Researcher: The target is the transcription regulator Rrf2-like protein.

Target sequence: MVRTLKDAIILSEIKETPKTSEQIAESMRISKPHVTKSLSAMKKSGLVRGRGTYIITSKGRTHFDNTLRKIDGRP

Starting nanobody, numbered sequentially: QVQLAESGGGLVQPGGSLRLSCSASGGTGRILLMGWYRQAPGKQRELVASIIGRRGSNTNYADSVKGRFTISRDNVEKRVYLEMNNLKPEDTAVYYCNAFAAGKLYWGQGTQVTVSS

A model of the two together, with the target as the first chain:
């Protein structure tokens, strides 16, 4: 299950437009391996779909919204 | 280390408006998300609005503030704003700015917004 803000931000990158892992990594200025690892886990959980180009699912949109509502970082 | 500073809070009558500002300083990484959360006494902290990325179109709002509040971002100055219109007593809370950068979530100290006649 995806539970971090990094994963939520990855989901937000494809919320409106499908993107490759390379496009997501470039936009976020983080490593492609980290993006690919997160996308693989989210695909197994049904949050995203696709091959090469990733698309958010309705379950993924719900997960994104819930993550923003339940911030778990400490001030 | 990213440091956040809020300003713009205060006392306002119902129906009034306020503009909150939050500036980020320090750190070397890109700020991927900035947002506003609020906490009223005895209640849990809740999302007000967030803005993700640089384009300003990836915004998210709590249902209770949609149509009344607008979040915006100035990428050059590393600032985020919350324009609050048609304020209601239930909007009374401490408003916290946050930012996600370099794998960490940073919070400001909070600014009090009080809506009371």
């Amino acid at each position: 299950m995806v539970r971090t803000l990094k994963d939520a931000i990855i989901l937000s990158e494809i919320k409106e437009t499908p993107k490759t892992s390379e496009q997501i990594a470039e936009s976020m200025r983080i490593s492609k391996p980290h993006v690919t690892k997160s996308l693989s886990a989210m695909k197994k959980s049904g949050l995203v779909r696709g091959r090469g180009t990733y698309i958010i699912t309705s379950k993924g949109r719900t997960h994104f919204d819930n993550t923003l509502r339940k911030i778990d970082g400490r001030p | 280390q990213v440091q956040l500073a809020e300003s713009g809070g205060g006392l306002v009558q119902p129906g009034g408006s306020l503009r909150l500002s939050c500036s980020a300083s320090g750190g070397t990484g890109r700020i991927l998300l900035m947002g506003w959360y609020r906490q009223a006494p005895g209640k849990q902290r809740e999302l007000v609005a967030s803005i993700i990325g640089r384009r300003g179109s990836n915004t998210n709002y709590a249902d209770s503030v949609k149509g009344r509040f607008t979040i915006s971002r100035d990428n050059v100055e590393k600032r985020v704003y919350l324009e609050m219109n048609n304020l209601k007593p239930e909007d009374t809370a401490v408003y916290y700015c946050n930012a996600f950068a370099a794998g960490k979530l940073y919070w400001g100290q909070g600014t009090q917004v009080t809506v009371s006649s």

Modeller: No binder here has been made or tested; all structures and binding effects are predictions.

Researcher: If we make N58D in the binder's CDR2, do we lose predicted affinity?

Modeller: Yes, it falls. Binder Asn58 only grazes target Ser12 and Lys15. Aspartate could in principle pair with that lysine, but the variant has no reliable pose, so the contacts don't explain the loss.

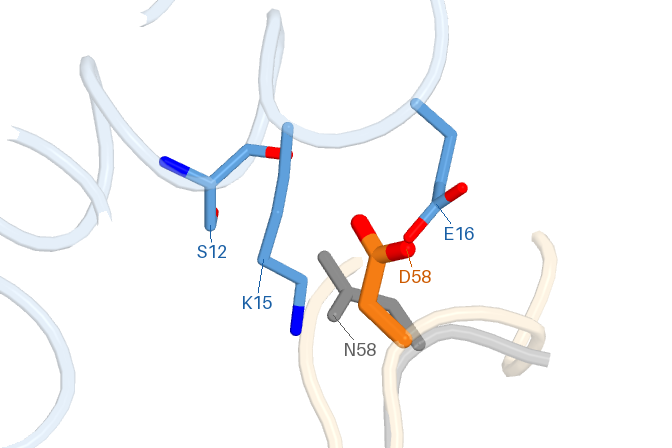
N58D overlaid on the earlier pose near target Ser12, Lys15 and Glu16, with the old side chain gray, the new one orange and target residues blue. Here and below, any dashes link polar atoms that lie close in one sampled model; some don't hold up in repeat predictions, and the text doesn't count them.

Researcher: Is complex formation predicted to be favoured or disfavoured by N58D together with G103D in CDR3?

Modeller: Disfavoured. Binder Gly103 has no lasting target contact, and the double mutant's placement is uncertain. Adding this second acid does not rescue N58D.

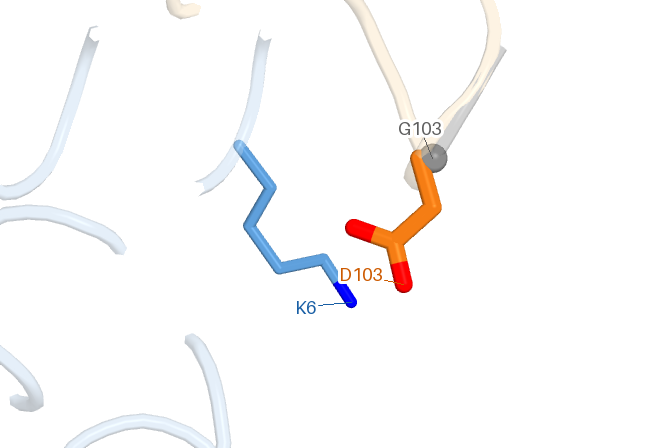
G103D overlaid on the earlier pose, beside target Lys6.

Researcher: Tell me whether the L105Y variant, in CDR3, gains or loses predicted affinity.

Modeller: It loses a great deal. Binder Leu105 rests against Leu5 on a target helix, and with tyrosine no dependable pose emerges. The larger ring and its hydroxyl may fit this nonpolar spot poorly.

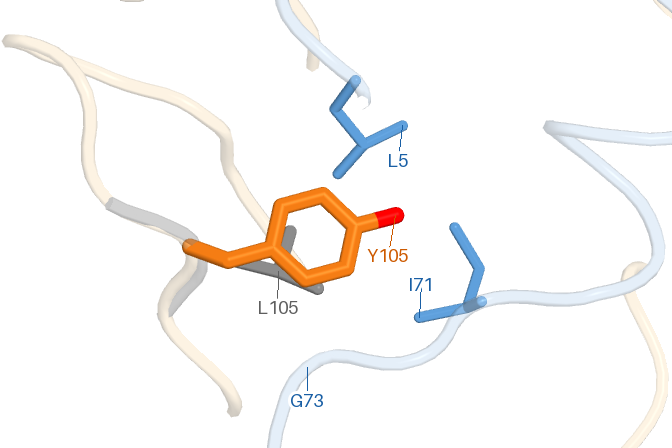
L105Y overlaid on the earlier pose, near target Leu5, Ile71 and Gly73.

Researcher: Is the CDR1 variant with L32Y and L33M predicted to improve on the baseline?

Modeller: No, it is a step backward. Both binder leucines lie against target Ile9, and Leu32 also meets target Met28. The variant cannot be placed reliably. Its new side chains may disturb that hydrophobic fit, but their effects can't be separated.

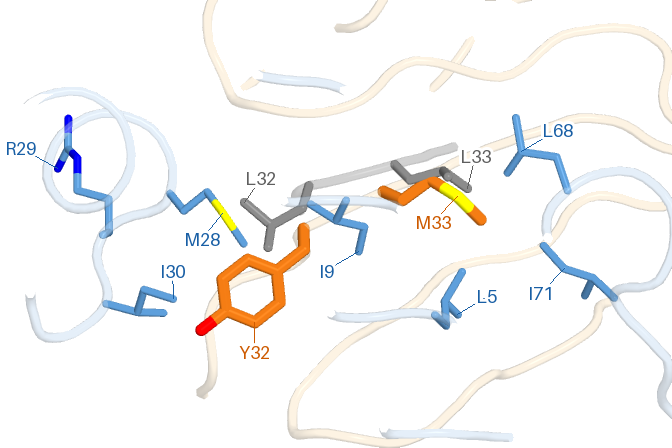
L32Y and L33M, with target residues including Leu5, Ile9 and Met28.

Researcher: How does the variant with R30P, L33M and G103D compare with the baseline in predicted affinity?

Modeller: It outperforms it and becomes the new baseline. In CDR1, binder Arg30 hydrogen-bonds to the backbone of target Ser27 but puts positive charge beside target Arg29. Proline gives up the bond and removes the like charge, while still packing against Arg29. Binder Met33 meets target Leu5, whereas the leucine met Ile9.

Binder Asp103 adds a salt bridge to target Lys6 and contact with Val2, and framework Arg45 now reaches target Gly73. Better charge matching plausibly helps, but the three mutations share the credit.

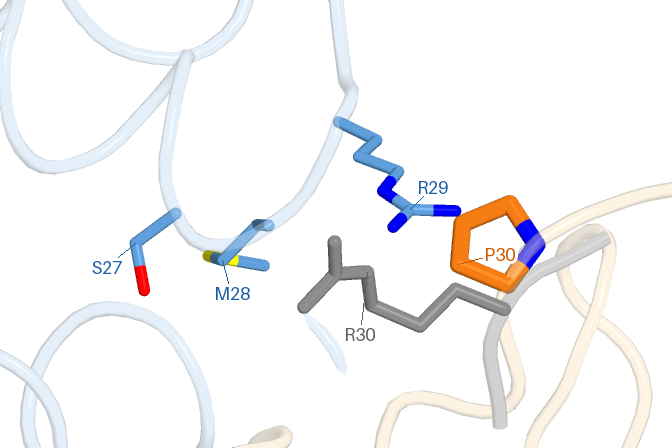
R30P beside target Ser27, Met28 and Arg29.

Researcher: If we make R55K in CDR2 and F100D in CDR3, do we lose predicted affinity?

Modeller: Yes, it falls sharply. Binder Arg55 sits near target Lys19, and lysine keeps that like charge. Binder Phe100 covers target Val2, Leu5, Lys6 and Ile9. The variant has no trustworthy pose. I suspect the exchange of a ring for a small acid on a mostly oily surface, though it isn't tried alone.

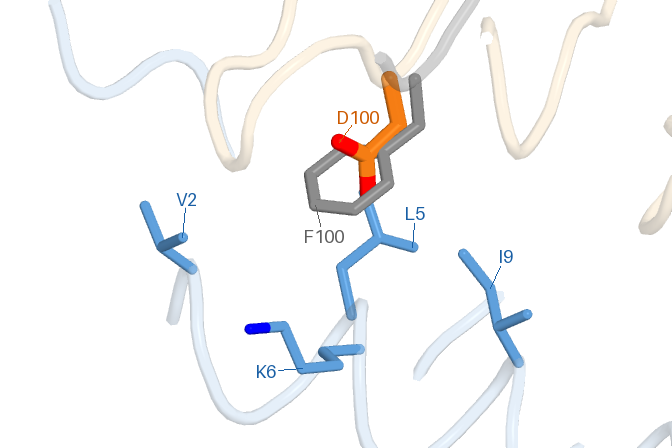
F100D with target Val2, Leu5, Lys6 and Ile9.

Researcher: Is predicted complex formation favoured or disfavoured by P30F in CDR1?

Modeller: Neither; it is about the same, and proline stays. Binder Phe30 keeps the contact with target Arg29 and adds Met28, while binder Met33 picks up target Ile9. The extra packing brings no evident benefit, suggesting that this position tolerates quite different uncharged side chains.

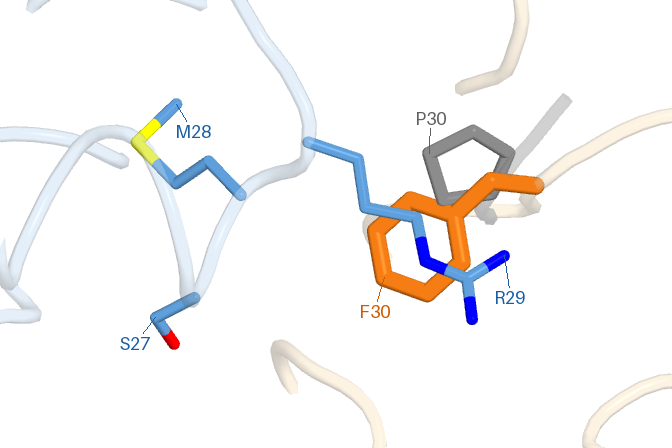
P30F beside target Ser27, Met28 and Arg29.

Researcher: Does the variant with L32I, F100I and D103Y gain or lose predicted affinity?

Modeller: It loses heavily. The mutations reshape binder Leu32 against target Ile9 and Met28, remove the binder's Phe100 ring, and take away the acid that pairs with target Lys6. No convincing pose remains, and any of the three could contribute.

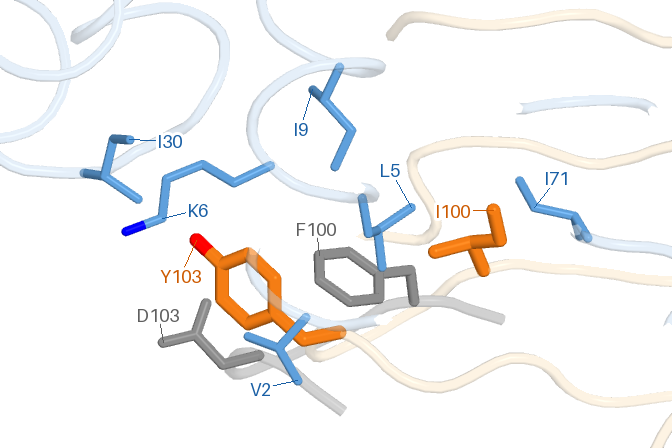
D103Y and F100I, with target residues including Val2, Leu5, Lys6 and Ile9.

Researcher: Is N58H predicted to be an improvement on the baseline?

Modeller: No, it is roughly equal, so asparagine stays. In this baseline, binder Asn58 hydrogen-bonds to target Ser12, including its backbone, and to Lys15. Histidine merely brushes Ser12. Binder Asn60 also loses its bond to target Lys15, and binder Arg45 its contact with target Gly73. New contacts may compensate: binder Ile52 reaches target Leu68, and binder Arg54 bonds to the target's Ser27 backbone.

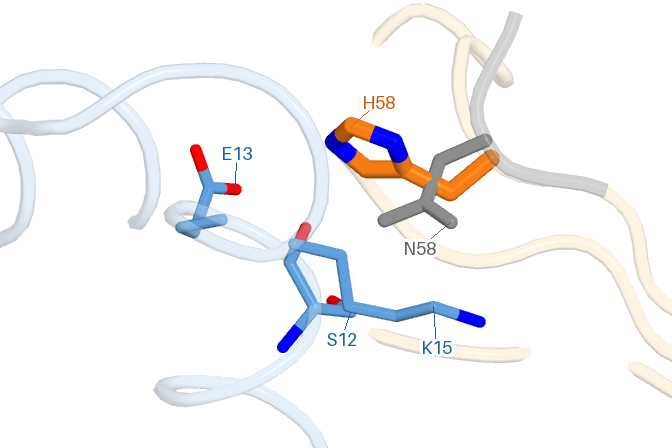
N58H near target Ser12, Glu13 and Lys15.

Researcher: How does D103T compare with the baseline in predicted affinity?

Modeller: It falls short. Binder Asp103 forms a salt bridge with target Lys6 and packs against Val2; neutral threonine loses the bridge and only skims Val2. As a lone mutation, this suggests the charge pair matters.

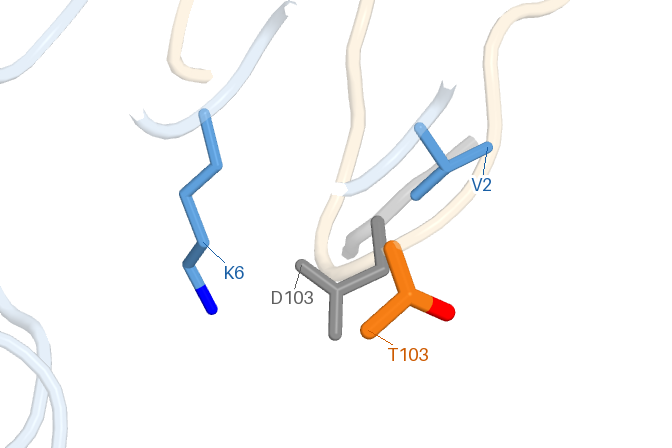
D103T near target Val2 and Lys6.

Researcher: If we make M33T and L105N, do we lose predicted affinity?

Modeller: Yes, a lot. Binder Met33 packs against target Leu5, while binder Leu105 now lightly touches target Leu5, Ile71 and Asp72. The variant's pose is unresolved. Two more polar side chains probably suit this largely hydrophobic surface poorly, though neither can be singled out.

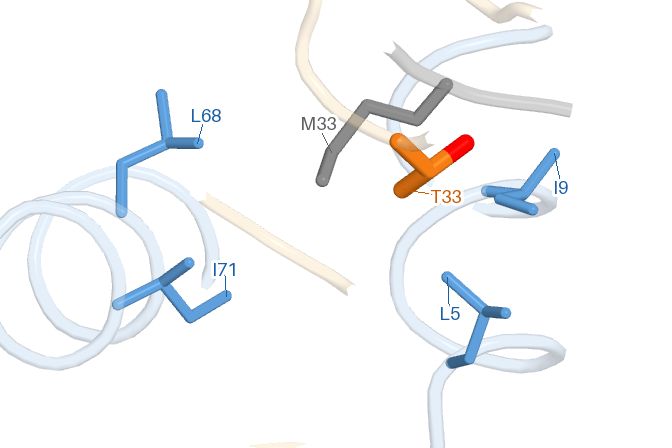
M33T with target Leu5, Ile9, Leu68 and Ile71.

Researcher: Is predicted complex formation favoured or disfavoured by N58D on the present baseline?

Modeller: Favoured, and it is carried forward. Binder Asp58 gives up asparagine's backbone bond but still hydrogen-bonds to target Ser12, and the bond to target Lys15 becomes a salt bridge. The Ile52 and Arg54 contacts seen with N58H return, while binder Met33 leaves target Leu5.

The same mutation hurt the starting design, where this position scarcely reached the target. The charge may pay off only once the loop is seated close to the lysine.

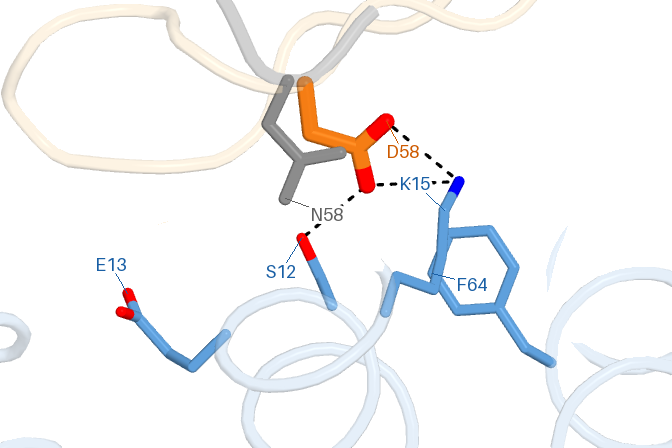
N58D with target Ser12, Glu13, Lys15 and Phe64.

Researcher: Does the variant with S57R in CDR2 and A101I in CDR3 gain or lose predicted affinity?

Modeller: It gains, and both mutations join the baseline. Neither position holds a steady target contact before or after. Elsewhere, binder Met33 gains packing against target Leu5 and Leu68, and binder Arg45 bonds to the backbone of target Ile71. The effect may be indirect, through loop shape, and can't be assigned to either mutation.

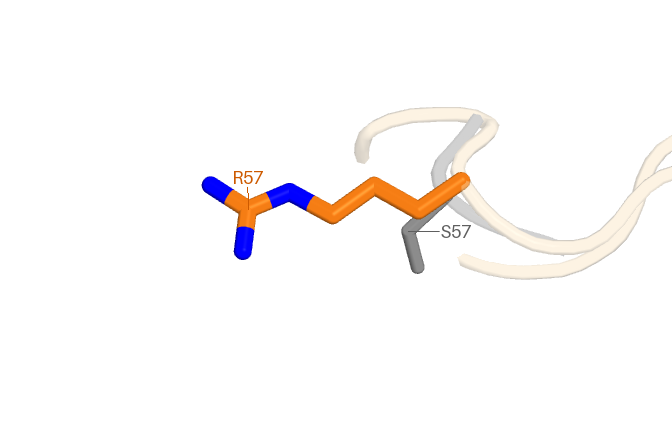
S57R, with no target residue near enough to be drawn.

Researcher: Is the variant with S50I, D58H and N98E predicted to improve on the baseline?

Modeller: No, it is a large step backward, with no credible pose. Binder Ser50 in CDR2 grazes target Leu68, and binder Asn98 in CDR3 grazes target Ile71. Added bulk or charge may fit badly there, and histidine also removes the acid paired with target Lys15.

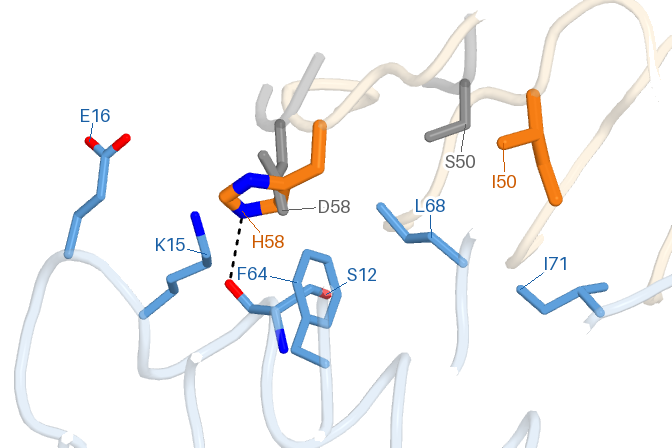
D58H and S50I, with target residues including Ser12, Lys15 and Leu68.

Researcher: How does the variant with R54T, F100W and D103R compare with the baseline in predicted affinity?

Modeller: It falls far short. In CDR2, binder Thr54 keeps the bond to the target's Ser27 backbone and sheds the like charge near Arg29, but loses arginine's packing against both. Binder Trp100 adds target Val2 and Lys6 to the Leu5 and Ile9 contacts, while binder Met33 loses target Leu68.

Binder Arg103 loses the salt bridge to target Lys6 and hardly reaches Val2. Given D103T, that charge reversal is a likely contributor.

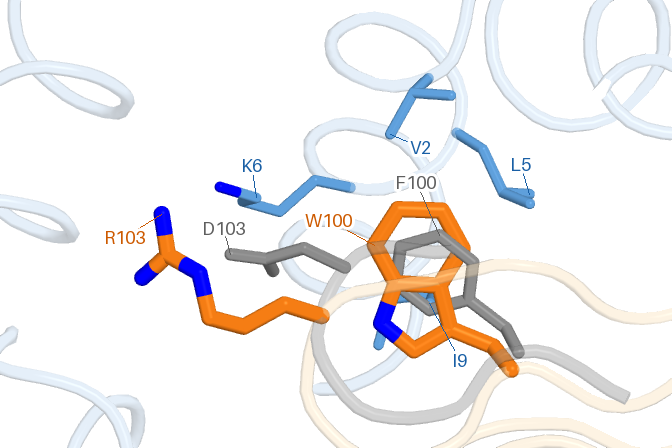
F100W and D103R with target Val2, Leu5, Lys6 and Ile9.

Researcher: If we make L32I, R54I and D103F, do we lose predicted affinity?

Modeller: Yes, severely. Binder Ile32 keeps target Ile9 but loses Met28. Binder Ile54 meets target Met28 and Arg29 but cannot make the side-chain bond to Ser27. Binder Phe103 lies against target Lys6 and Ile30 without a salt bridge. In the framework, Arg45 loses its bond to target Ile71, and Tyr96 its contact with target Pro75. The new nonpolar contacts apparently cannot offset these combined losses.

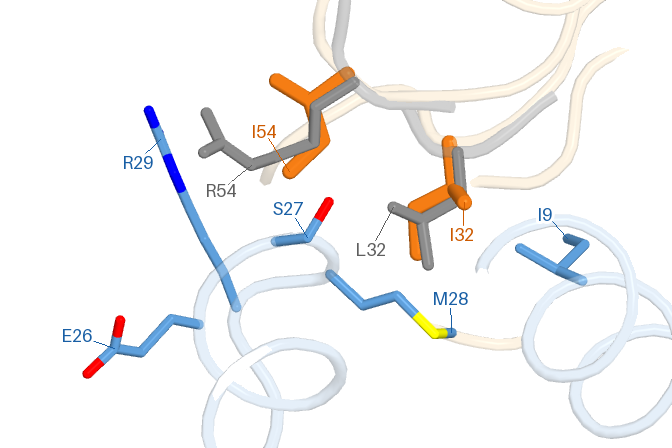
R54I and L32I, with target residues including Ile9, Ser27, Met28 and Arg29.

Researcher: Is predicted complex formation favoured or disfavoured by N98D?

Modeller: Strongly disfavoured. Binder Asn98 makes only glancing contact with target Ile71, yet the aspartate variant cannot be placed with confidence. The two are similar in size, so an unpartnered charge beside a hydrophobic residue is a plausible cause. That would also fit the variant containing N98E.

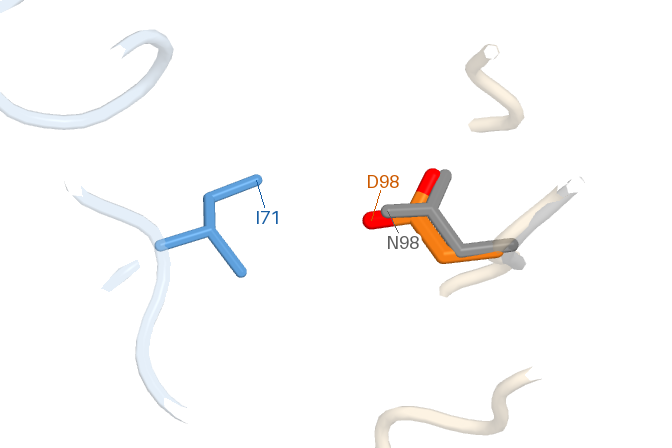
N98D overlaid on the earlier pose, beside target Ile71.

Researcher: Which design is best overall?

Modeller: The one carrying R30P, L33M, S57R, N58D, A101I and G103D. It is predicted to bind far better than the start, with a confidently modelled interface.

Final sequence: QVQLAESGGGLVQPGGSLRLSCSASGGTGPILMMGWYRQAPGKQRELVASIIGRRGRDTNYADSVKGRFTISRDNVEKRVYLEMNNLKPEDTAVYYCNAFIADKLYWGQGTQVTVSS

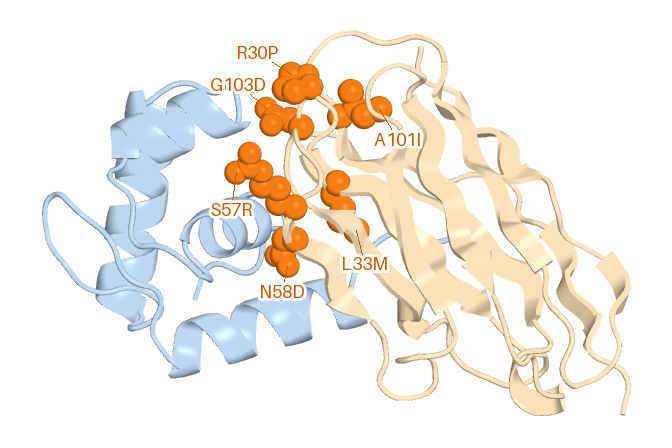
The whole final complex, with the target pale blue, the binder pale orange and side chains that differ from the start as orange spheres.

Researcher: What does this target want from a binder?

Modeller: The predictions favour a hydrophobic core with well-placed acids. Binder Leu32, Met33, Ile52, Phe100 and Leu105 together cover target Leu5, Ile9, Met28, Phe64, Leu68 and Ile71. Binder Asp103 pairs with target Lys6, and binder Asp58 with target Lys15, the latter helping only in a design that already engages that lysine. Binder position 30 accepts proline or phenylalanine beside target Arg29.

The framework contributes too, though it is never varied. Binder Tyr37 and Arg45 bond to the backbone of the target's C-terminal stretch, Tyr96 and Trp107 pack against it, and Asn60 bonds to target Lys15.

The predictions argue against tyrosine at binder position 105, an acid at 98, and giving up the acid at 103. Less certainly, since those mutations come in combinations, they favour keeping Leu32, Phe100 and a hydrogen-bond donor at 54, and keeping polar side chains out of the core.